Mutations in a minibinder designed against a Cytophagales FeoA family protein

The surface that the binder covered on its target, a FeoA family protein from Cytophagales, centred on the exposed edge of a β-sheet. On one side lay a largely hydrophobic groove between that edge and a helix. On the other lay the face of the sheet and a proline-containing loop, and at one end sat an arginine and a glutamate.

Target sequence: MSNSRFTADMATPHQKMEIQDIQNSDIAVKLLEMGFMPGKTLTLLYIAPLGDPLAFQLGDSMIALRKKEAQMVGVSHMKLVVQ

Starting sequence of the 94-residue binder: EEEKKKKKNRKRLKIILLDDNNVYSLEIPIGKHLTEEEIEEVAKDVKDIFKDIRKKSKNADSKFLFDFFYILVQILSKKYSPKDIIKLLIKISQ

The two are predicted to dock like this:
């Protein structure tokens, strides 16, 4: 049973994730406007060497979020498709 | 004209930063090369973004700005030639 409460900041580099929800906050509308919607694929690309921000791939966009902002994005693990 | 407009609007690399409820975005045409005009526009946009972050962000310090710049260079290095990146960096420094 998947009861893991993963947020995007918990990802490892190159990990693919599926967005499950956006935590209600003053930035939630902006995240939705940028395309952070349930069902979308999110990939962590880079973590800055000093820890902030994290760069994600979302569709055709690369989005840098602070760690605290990435914590607002609820995600689930996506398996790598082998063939 | 439409071909140039369509060329500028075809696949564009969007790099977006959300910080302190502010959205900063940079769009760079995807392709093998950037024109001098495109490099100048992107450089101006990058400089404006950093200026705005410094003015508006309560949580952006030199470490964060360095990290965000590092992220930008990493992203660009995967998509564009070193020659175009060097030209861009020179324009940003001006």

Nothing here was measured: the structures and the effects on binding came from a structure prediction model and should be read as plausible estimates.

In the starting model, the binder's first strand extended the target's sheet through backbone hydrogen bonds to target Met62 and Ala64. The binder's third helix lay across target Tyr46 and the loop from Ala48 to Pro53. Each mutant was compared with the parent sequence, meaning the best design up to that point.

The first mutant, Ala60Ile, enlarged a binder loop residue that only grazed target Arg66. The modelled interaction got weaker. Isoleucine found no lasting contact, and neighbouring binder Asn59 lost its backbone hydrogen bond to Arg66. Binder Phe64 also left target Asp52, and binder Asp67 lost its hydrogen bond to the backbone of target Leu50. The branched side chain may have displaced the loop and the helix following it.

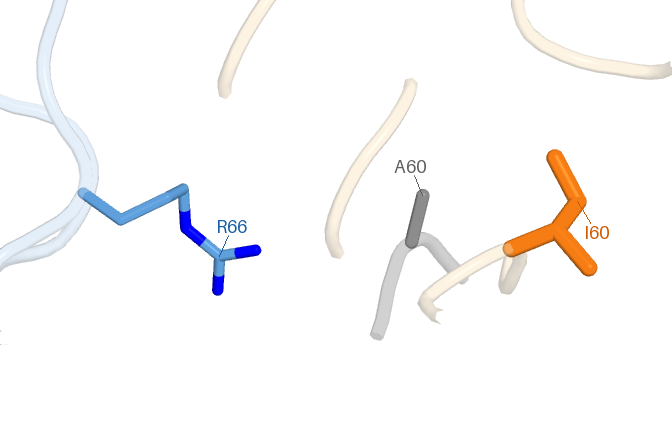
Ala60Ile near target Arg66, with the old side chain in gray, the new one in orange and the target residue in blue. Here and below, any dashes link polar atoms that lie close in one sampled model; the description keeps to bonds found in a majority of the models.

Phe64Tyr added a hydroxyl to a ring in the binder's third helix that rested against target Asp52, Pro53 and Arg66. The predicted effect was negative. Tyrosine kept only a marginal contact with Arg66, binder Lys63 left target Leu50, and the hydrogen bond from binder Asn59 disappeared. The site probably had little room for a polar group at the tip of the ring.

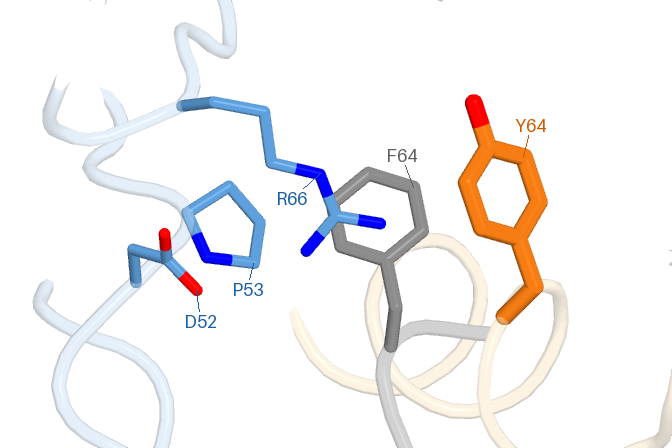
Phe64Tyr with target Asp52, Pro53 and Arg66.

Asn59Tyr replaced the binder loop residue whose backbone hydrogen-bonded to target Arg66. The result was a predicted loss. Tyrosine merely brushed the arginine, without the bond, and binder Phe64 lost touch with target Asp52. Although the bond belonged to the backbone, a bulky side chain could have changed the loop shape that presented it.

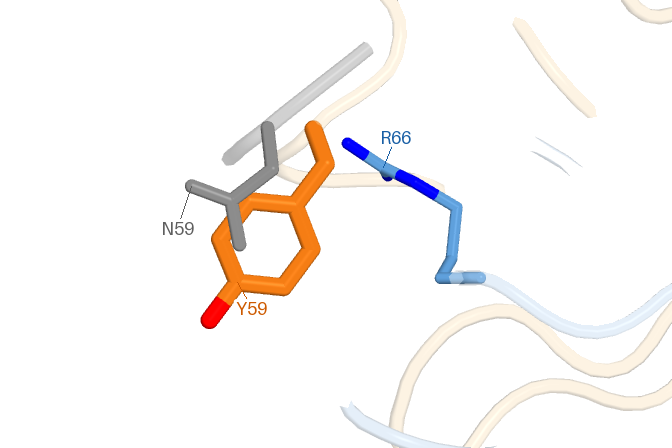
Asn59Tyr beside target Arg66.

Leu18Arg introduced a charge into the binder's first strand, where leucine reached into the groove among target Ile27, Lys30, Leu31, Met34, Leu65 and Glu69. The modelled interaction became far weaker. Arginine kept the backbone pairing with target Ala64 and formed a salt bridge to Glu69, but gave up Lys30, Leu31 and Met34. The ion pair apparently could not repay the lost hydrophobic packing and the cost of drawing a charge out of water.

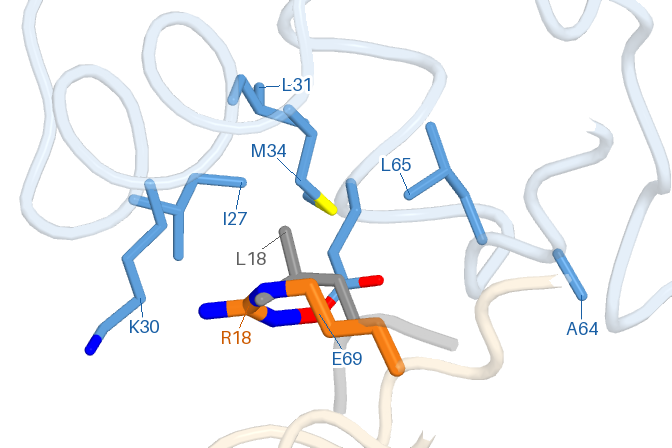
Leu18Arg among target Ile27, Lys30, Leu31, Met34, Ala64, Leu65 and Glu69.

Ala60Val placed a smaller branched residue than isoleucine at the binder loop position that skimmed target Arg66. Predicted binding declined. Valine made no stable target contact, and the hydrogen bond from binder Asn59 to Arg66 was again absent. Together, the two substitutions suggested that this loop accommodated β-branched side chains poorly.

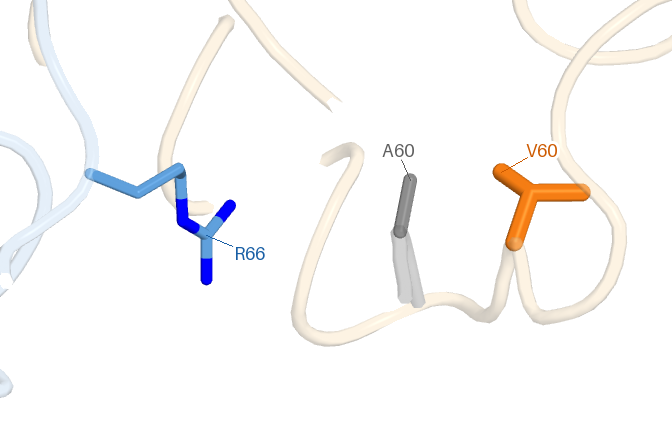
Ala60Val near target Arg66.

In Asp20Tyr, an aromatic ring replaced an acid just beyond the binder's first strand, at the fringe of target Glu69. The predicted effect was negative. Tyrosine lay against target Arg66 and made a backbone hydrogen bond to Glu69, but binder Leu18, Asn59 and Phe64 lost their respective contacts with target Lys30, Arg66 and Asp52. The new contacts seem to have come at the expense of a better arrangement around the arginine.

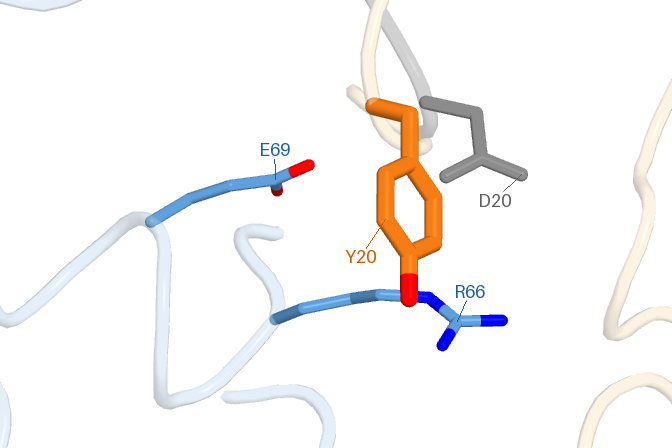
Asp20Tyr with target Arg66 and Glu69.

Ile16Ser shortened a residue in the binder's first strand whose side chain touched target Met34 and Ile63 and whose backbone paired with target Met62 and Ala64. The modelled interaction got stronger, and this mutant became the parent sequence. Serine preserved the backbone bonds, shed the side-chain packing and added nothing, so the contacts did not explain the gain. One possibility is that a small residue let the paired strands settle with less crowding.

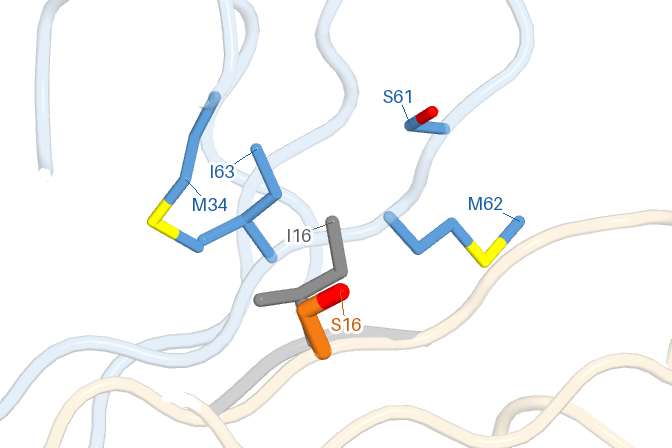
Ile16Ser with target Met34, Ser61, Met62 and Ile63.

Lys14Phe, made on the new parent sequence, altered a binder strand residue that held target Met62 through its backbone alone. Predicted binding was essentially unchanged, and the mutation was not kept. Phenylalanine made the same backbone bond and no further contact, suggesting that the side chain contributed little here.

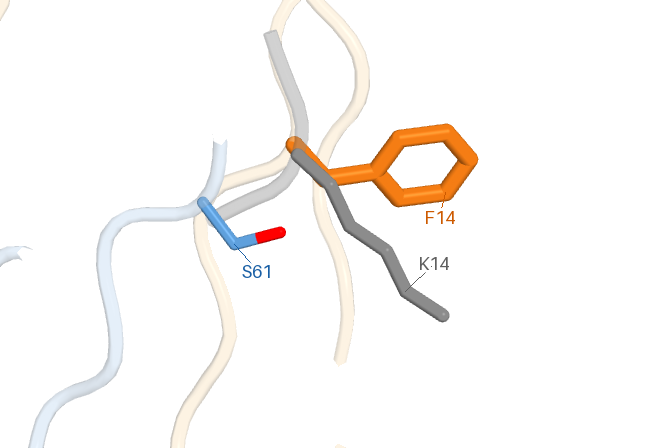
Lys14Phe near target Ser61.

Leu13Phe changed the adjacent binder residue, which leaned on target Met62. The predicted effect was neutral, so leucine stayed. The ring rested on the same methionine, whose flexible side chain could presumably adapt to either hydrophobic partner.

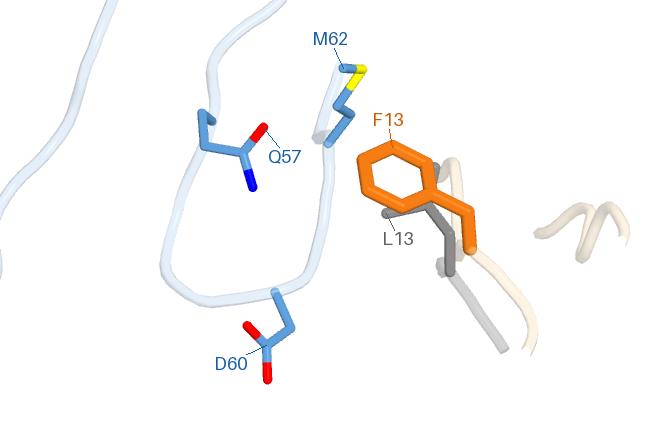
Leu13Phe with target Gln57, Asp60 and Met62.

Lys14Glu reversed the charge of the binder residue paired by its backbone with target Met62. There was no clear predicted gain or loss, and lysine was retained. Glutamate maintained the pairing and added a hydrogen bond to target Ser61, which may have been worth little in competition with water. Basic, aromatic and acidic residues thus performed alike at this position.

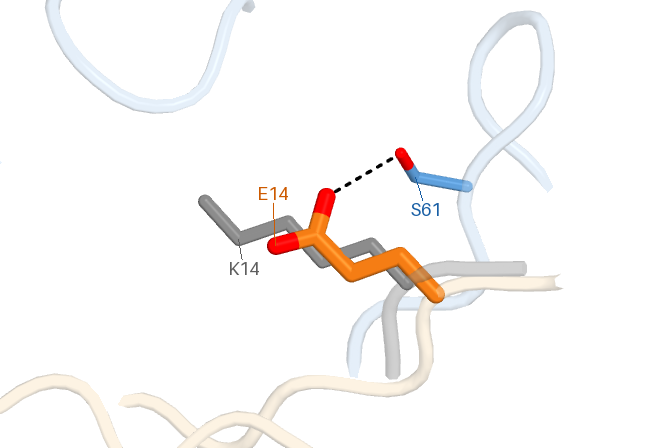
Lys14Glu beside target Ser61.

Asp19Ser removed the carboxylate at the end of the binder's first strand that formed a salt bridge with target Arg66. A large predicted loss followed. Serine had no persistent partner, binder Asn59 and Asp67 lost their hydrogen bonds to target Arg66 and Leu50 respectively, and binder Phe64 parted from target Asp52. Added contacts from binder Tyr70 and Lys78 did not compensate. The salt bridge probably both attracted the arginine and held it in place for neighbouring interactions.

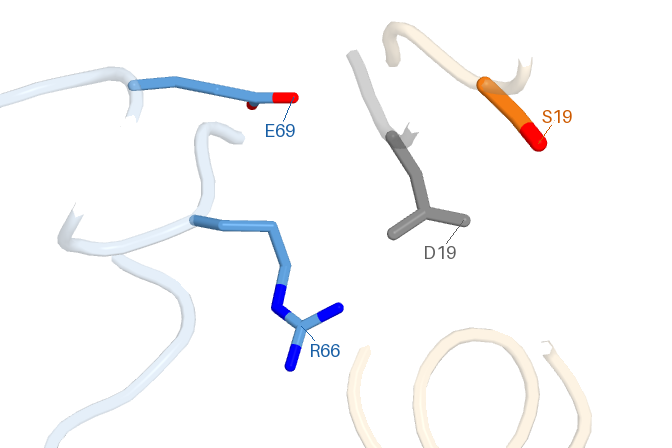
Asp19Ser with target Arg66 and Glu69.

Asn21Gly took the side chain from a binder loop residue that touched target Ile27 in the current parent sequence. The modelled interaction stayed about as strong, and the mutation was set aside. Glycine made a backbone hydrogen bond to target Lys30 instead, while binder Phe68 gained contact with target Pro53. These exchanges appeared roughly to cancel.

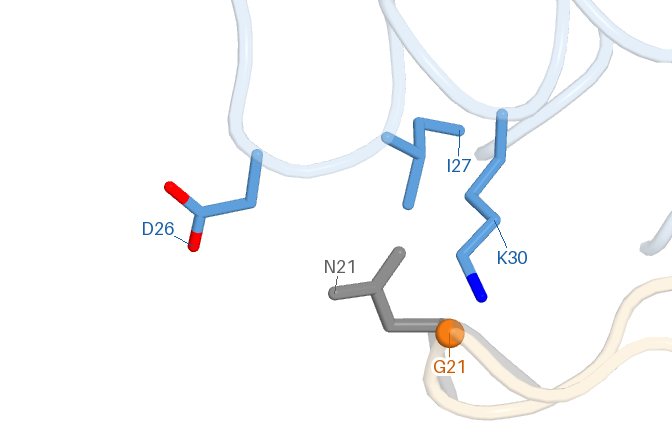
Asn21Gly near target Asp26, Ile27 and Lys30.

Ser16Tyr put a large ring where the binder's serine made only backbone bonds to target Met62 and Ala64. The predicted effect was negative. Tyrosine retained those bonds and also pressed against target Met34, Ser61 and Ile63. Both isoleucine and tyrosine therefore touched more of the target than serine yet fared worse, consistent with a cramped site better suited to a small residue.

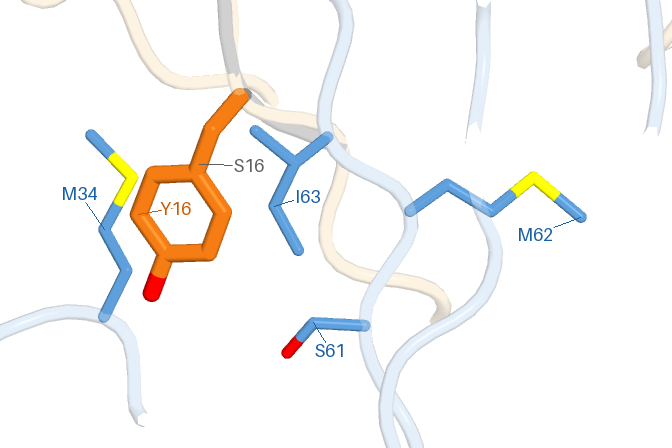
Ser16Tyr with target Met34, Ser61, Met62 and Ile63.

Leu18Ile exchanged the binder leucine in the groove, next to target Ile27, Lys30, Leu31, Met34, Leu65 and Glu69, for its isomer. The modelled interaction weakened sharply. Isoleucine kept the backbone pairing and every neighbour except Lys30, a difference that hardly accounted for so large an effect. Taken with Leu18Arg, the result suggested that the groove required leucine's shape as well as its hydrophobicity, and that branching closer to the backbone filled it less well.

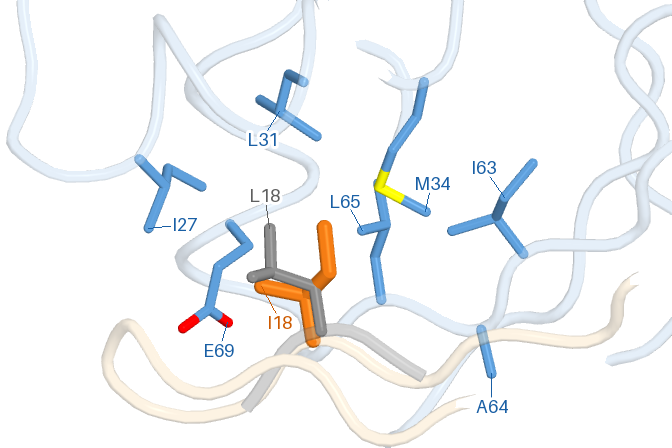
Leu18Ile among target Ile27, Leu31, Met34, Ile63, Ala64, Leu65 and Glu69.

Tyr70Trp enlarged an aromatic residue in the binder's third helix that lay against target Pro49. It gave a predicted gain and joined Ile16Ser in the parent sequence. Tryptophan covered target Ala48 as well as the proline. Aromatic faces associate favourably with proline rings, and the broader indole probably buried more of this nonpolar stretch of loop.

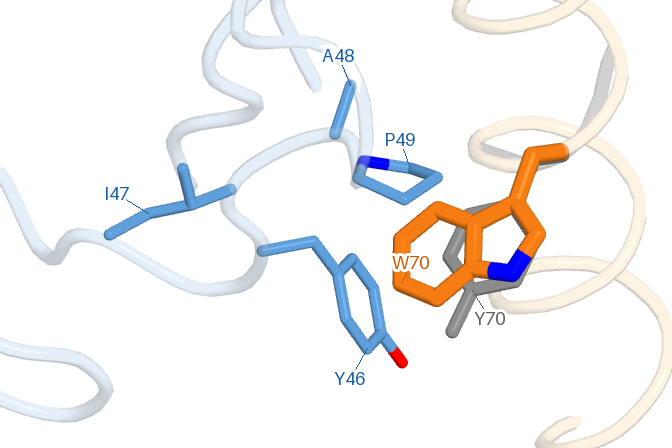
Tyr70Trp with target Tyr46, Ile47, Ala48 and Pro49.

Asn59Ser placed a shorter polar residue at the binder loop position whose backbone bonded to target Arg66. The predicted effect was negligible, and asparagine was kept. Serine preserved that bond and formed another to the same arginine. Set against the tyrosine mutant, this implied that a compact residue maintaining the backbone contact was sufficient.

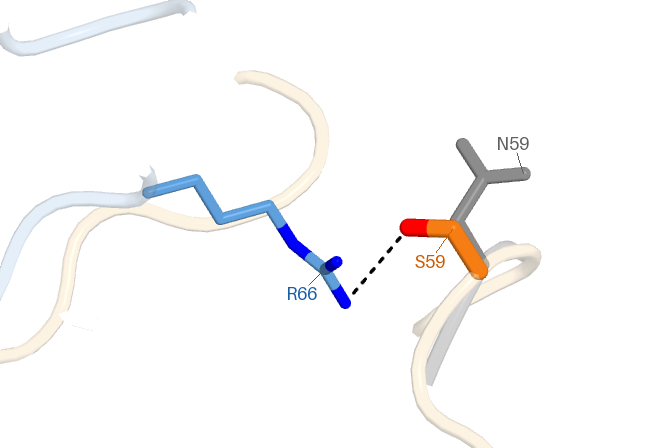
Asn59Ser beside target Arg66.

Lys78Asp reversed a charge far along the binder's third helix, where lysine by then made only glancing contact with target Tyr46. Modelled binding held steady, leaving the parent sequence as it was. Aspartate was equally peripheral to the tyrosine, so the charge here probably mattered little to the interface.

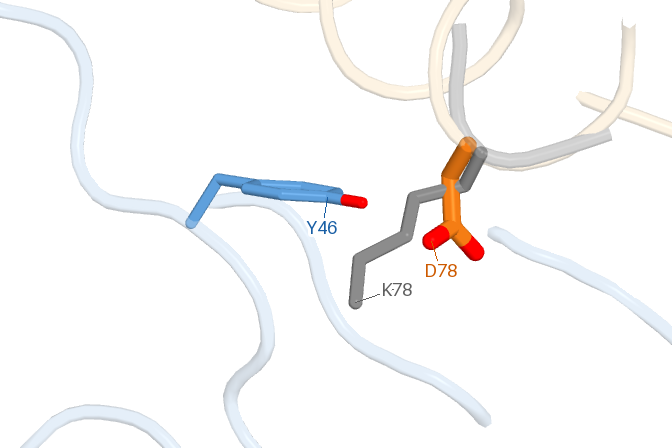
Lys78Asp near target Tyr46.

Gln74Trp introduced an indole one turn earlier in the same binder helix, where glutamine lay alongside target Tyr46. The predicted effect was strongly negative. Tryptophan still met the tyrosine, but binder Ile75 no longer did, and binder Trp70 and Phe64 lost contact with target Ala48 and Asp52 respectively. Losses spread along the helix suggested that the bulky ring had levered it out of position.

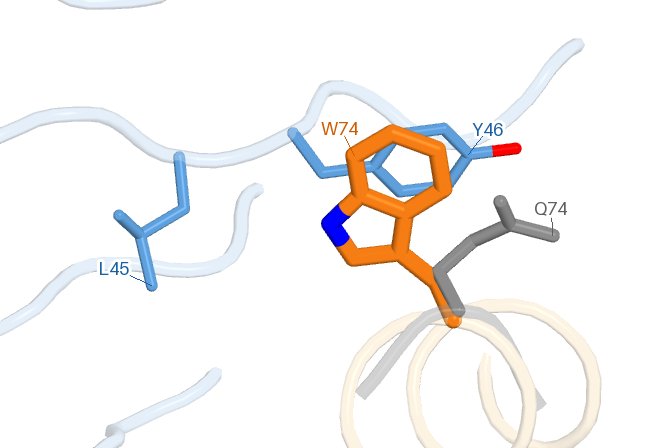
Gln74Trp with target Leu45 and Tyr46.

The best design overall was Ile16Ser+Tyr70Trp. Its modelled interaction was far stronger than that of the starting sequence, and its interface was predicted with confidence.

Final binder sequence: EEEKKKKKNRKRLKISLLDDNNVYSLEIPIGKHLTEEEIEEVAKDVKDIFKDIRKKSKNADSKFLFDFFWILVQILSKKYSPKDIIKLLIKISQ

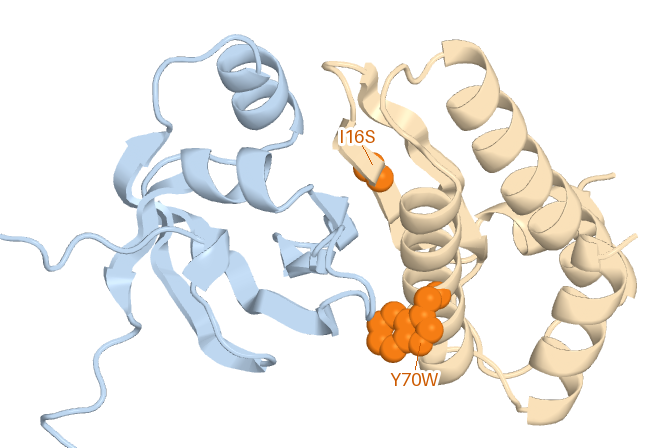
The whole final complex, with the target in pale blue, the binder in pale orange and the side chains changed by Ile16Ser+Tyr70Trp as orange spheres.

The predictions favoured a binder that paired a strand with target Met62 and Ala64 through the backbone of positions 14, 16 and 18. Along that strand they favoured a small residue, serine, at 16, leucine at 18 to fill the hydrophobic groove, and aspartate at 19 to engage target Arg66. Near the same arginine, the binder did best with a compact polar residue at 59, alanine at 60 and phenylalanine at 64. On the third helix, tryptophan at 70 suited target Ala48 and Pro49, and glutamine at 74 suited target Tyr46. Binder Asp67 hydrogen-bonded to the target loop's backbone, and binder Phe68, Ile71 and Ile75 supplied hydrophobic contacts, although none of these was tested by mutation.

Binder positions 13, 14, 21 and 78 tolerated the substitutions tried. The predictions disfavoured large rings at 16, 20, 59 and 74, β-branching at 18 and 60, a positive charge at 18, a ring hydroxyl at 64 and removal of the acid at 19. New contacts were not enough for a predicted gain when they came with a poorer fit in the groove or a disturbed network around target Arg66.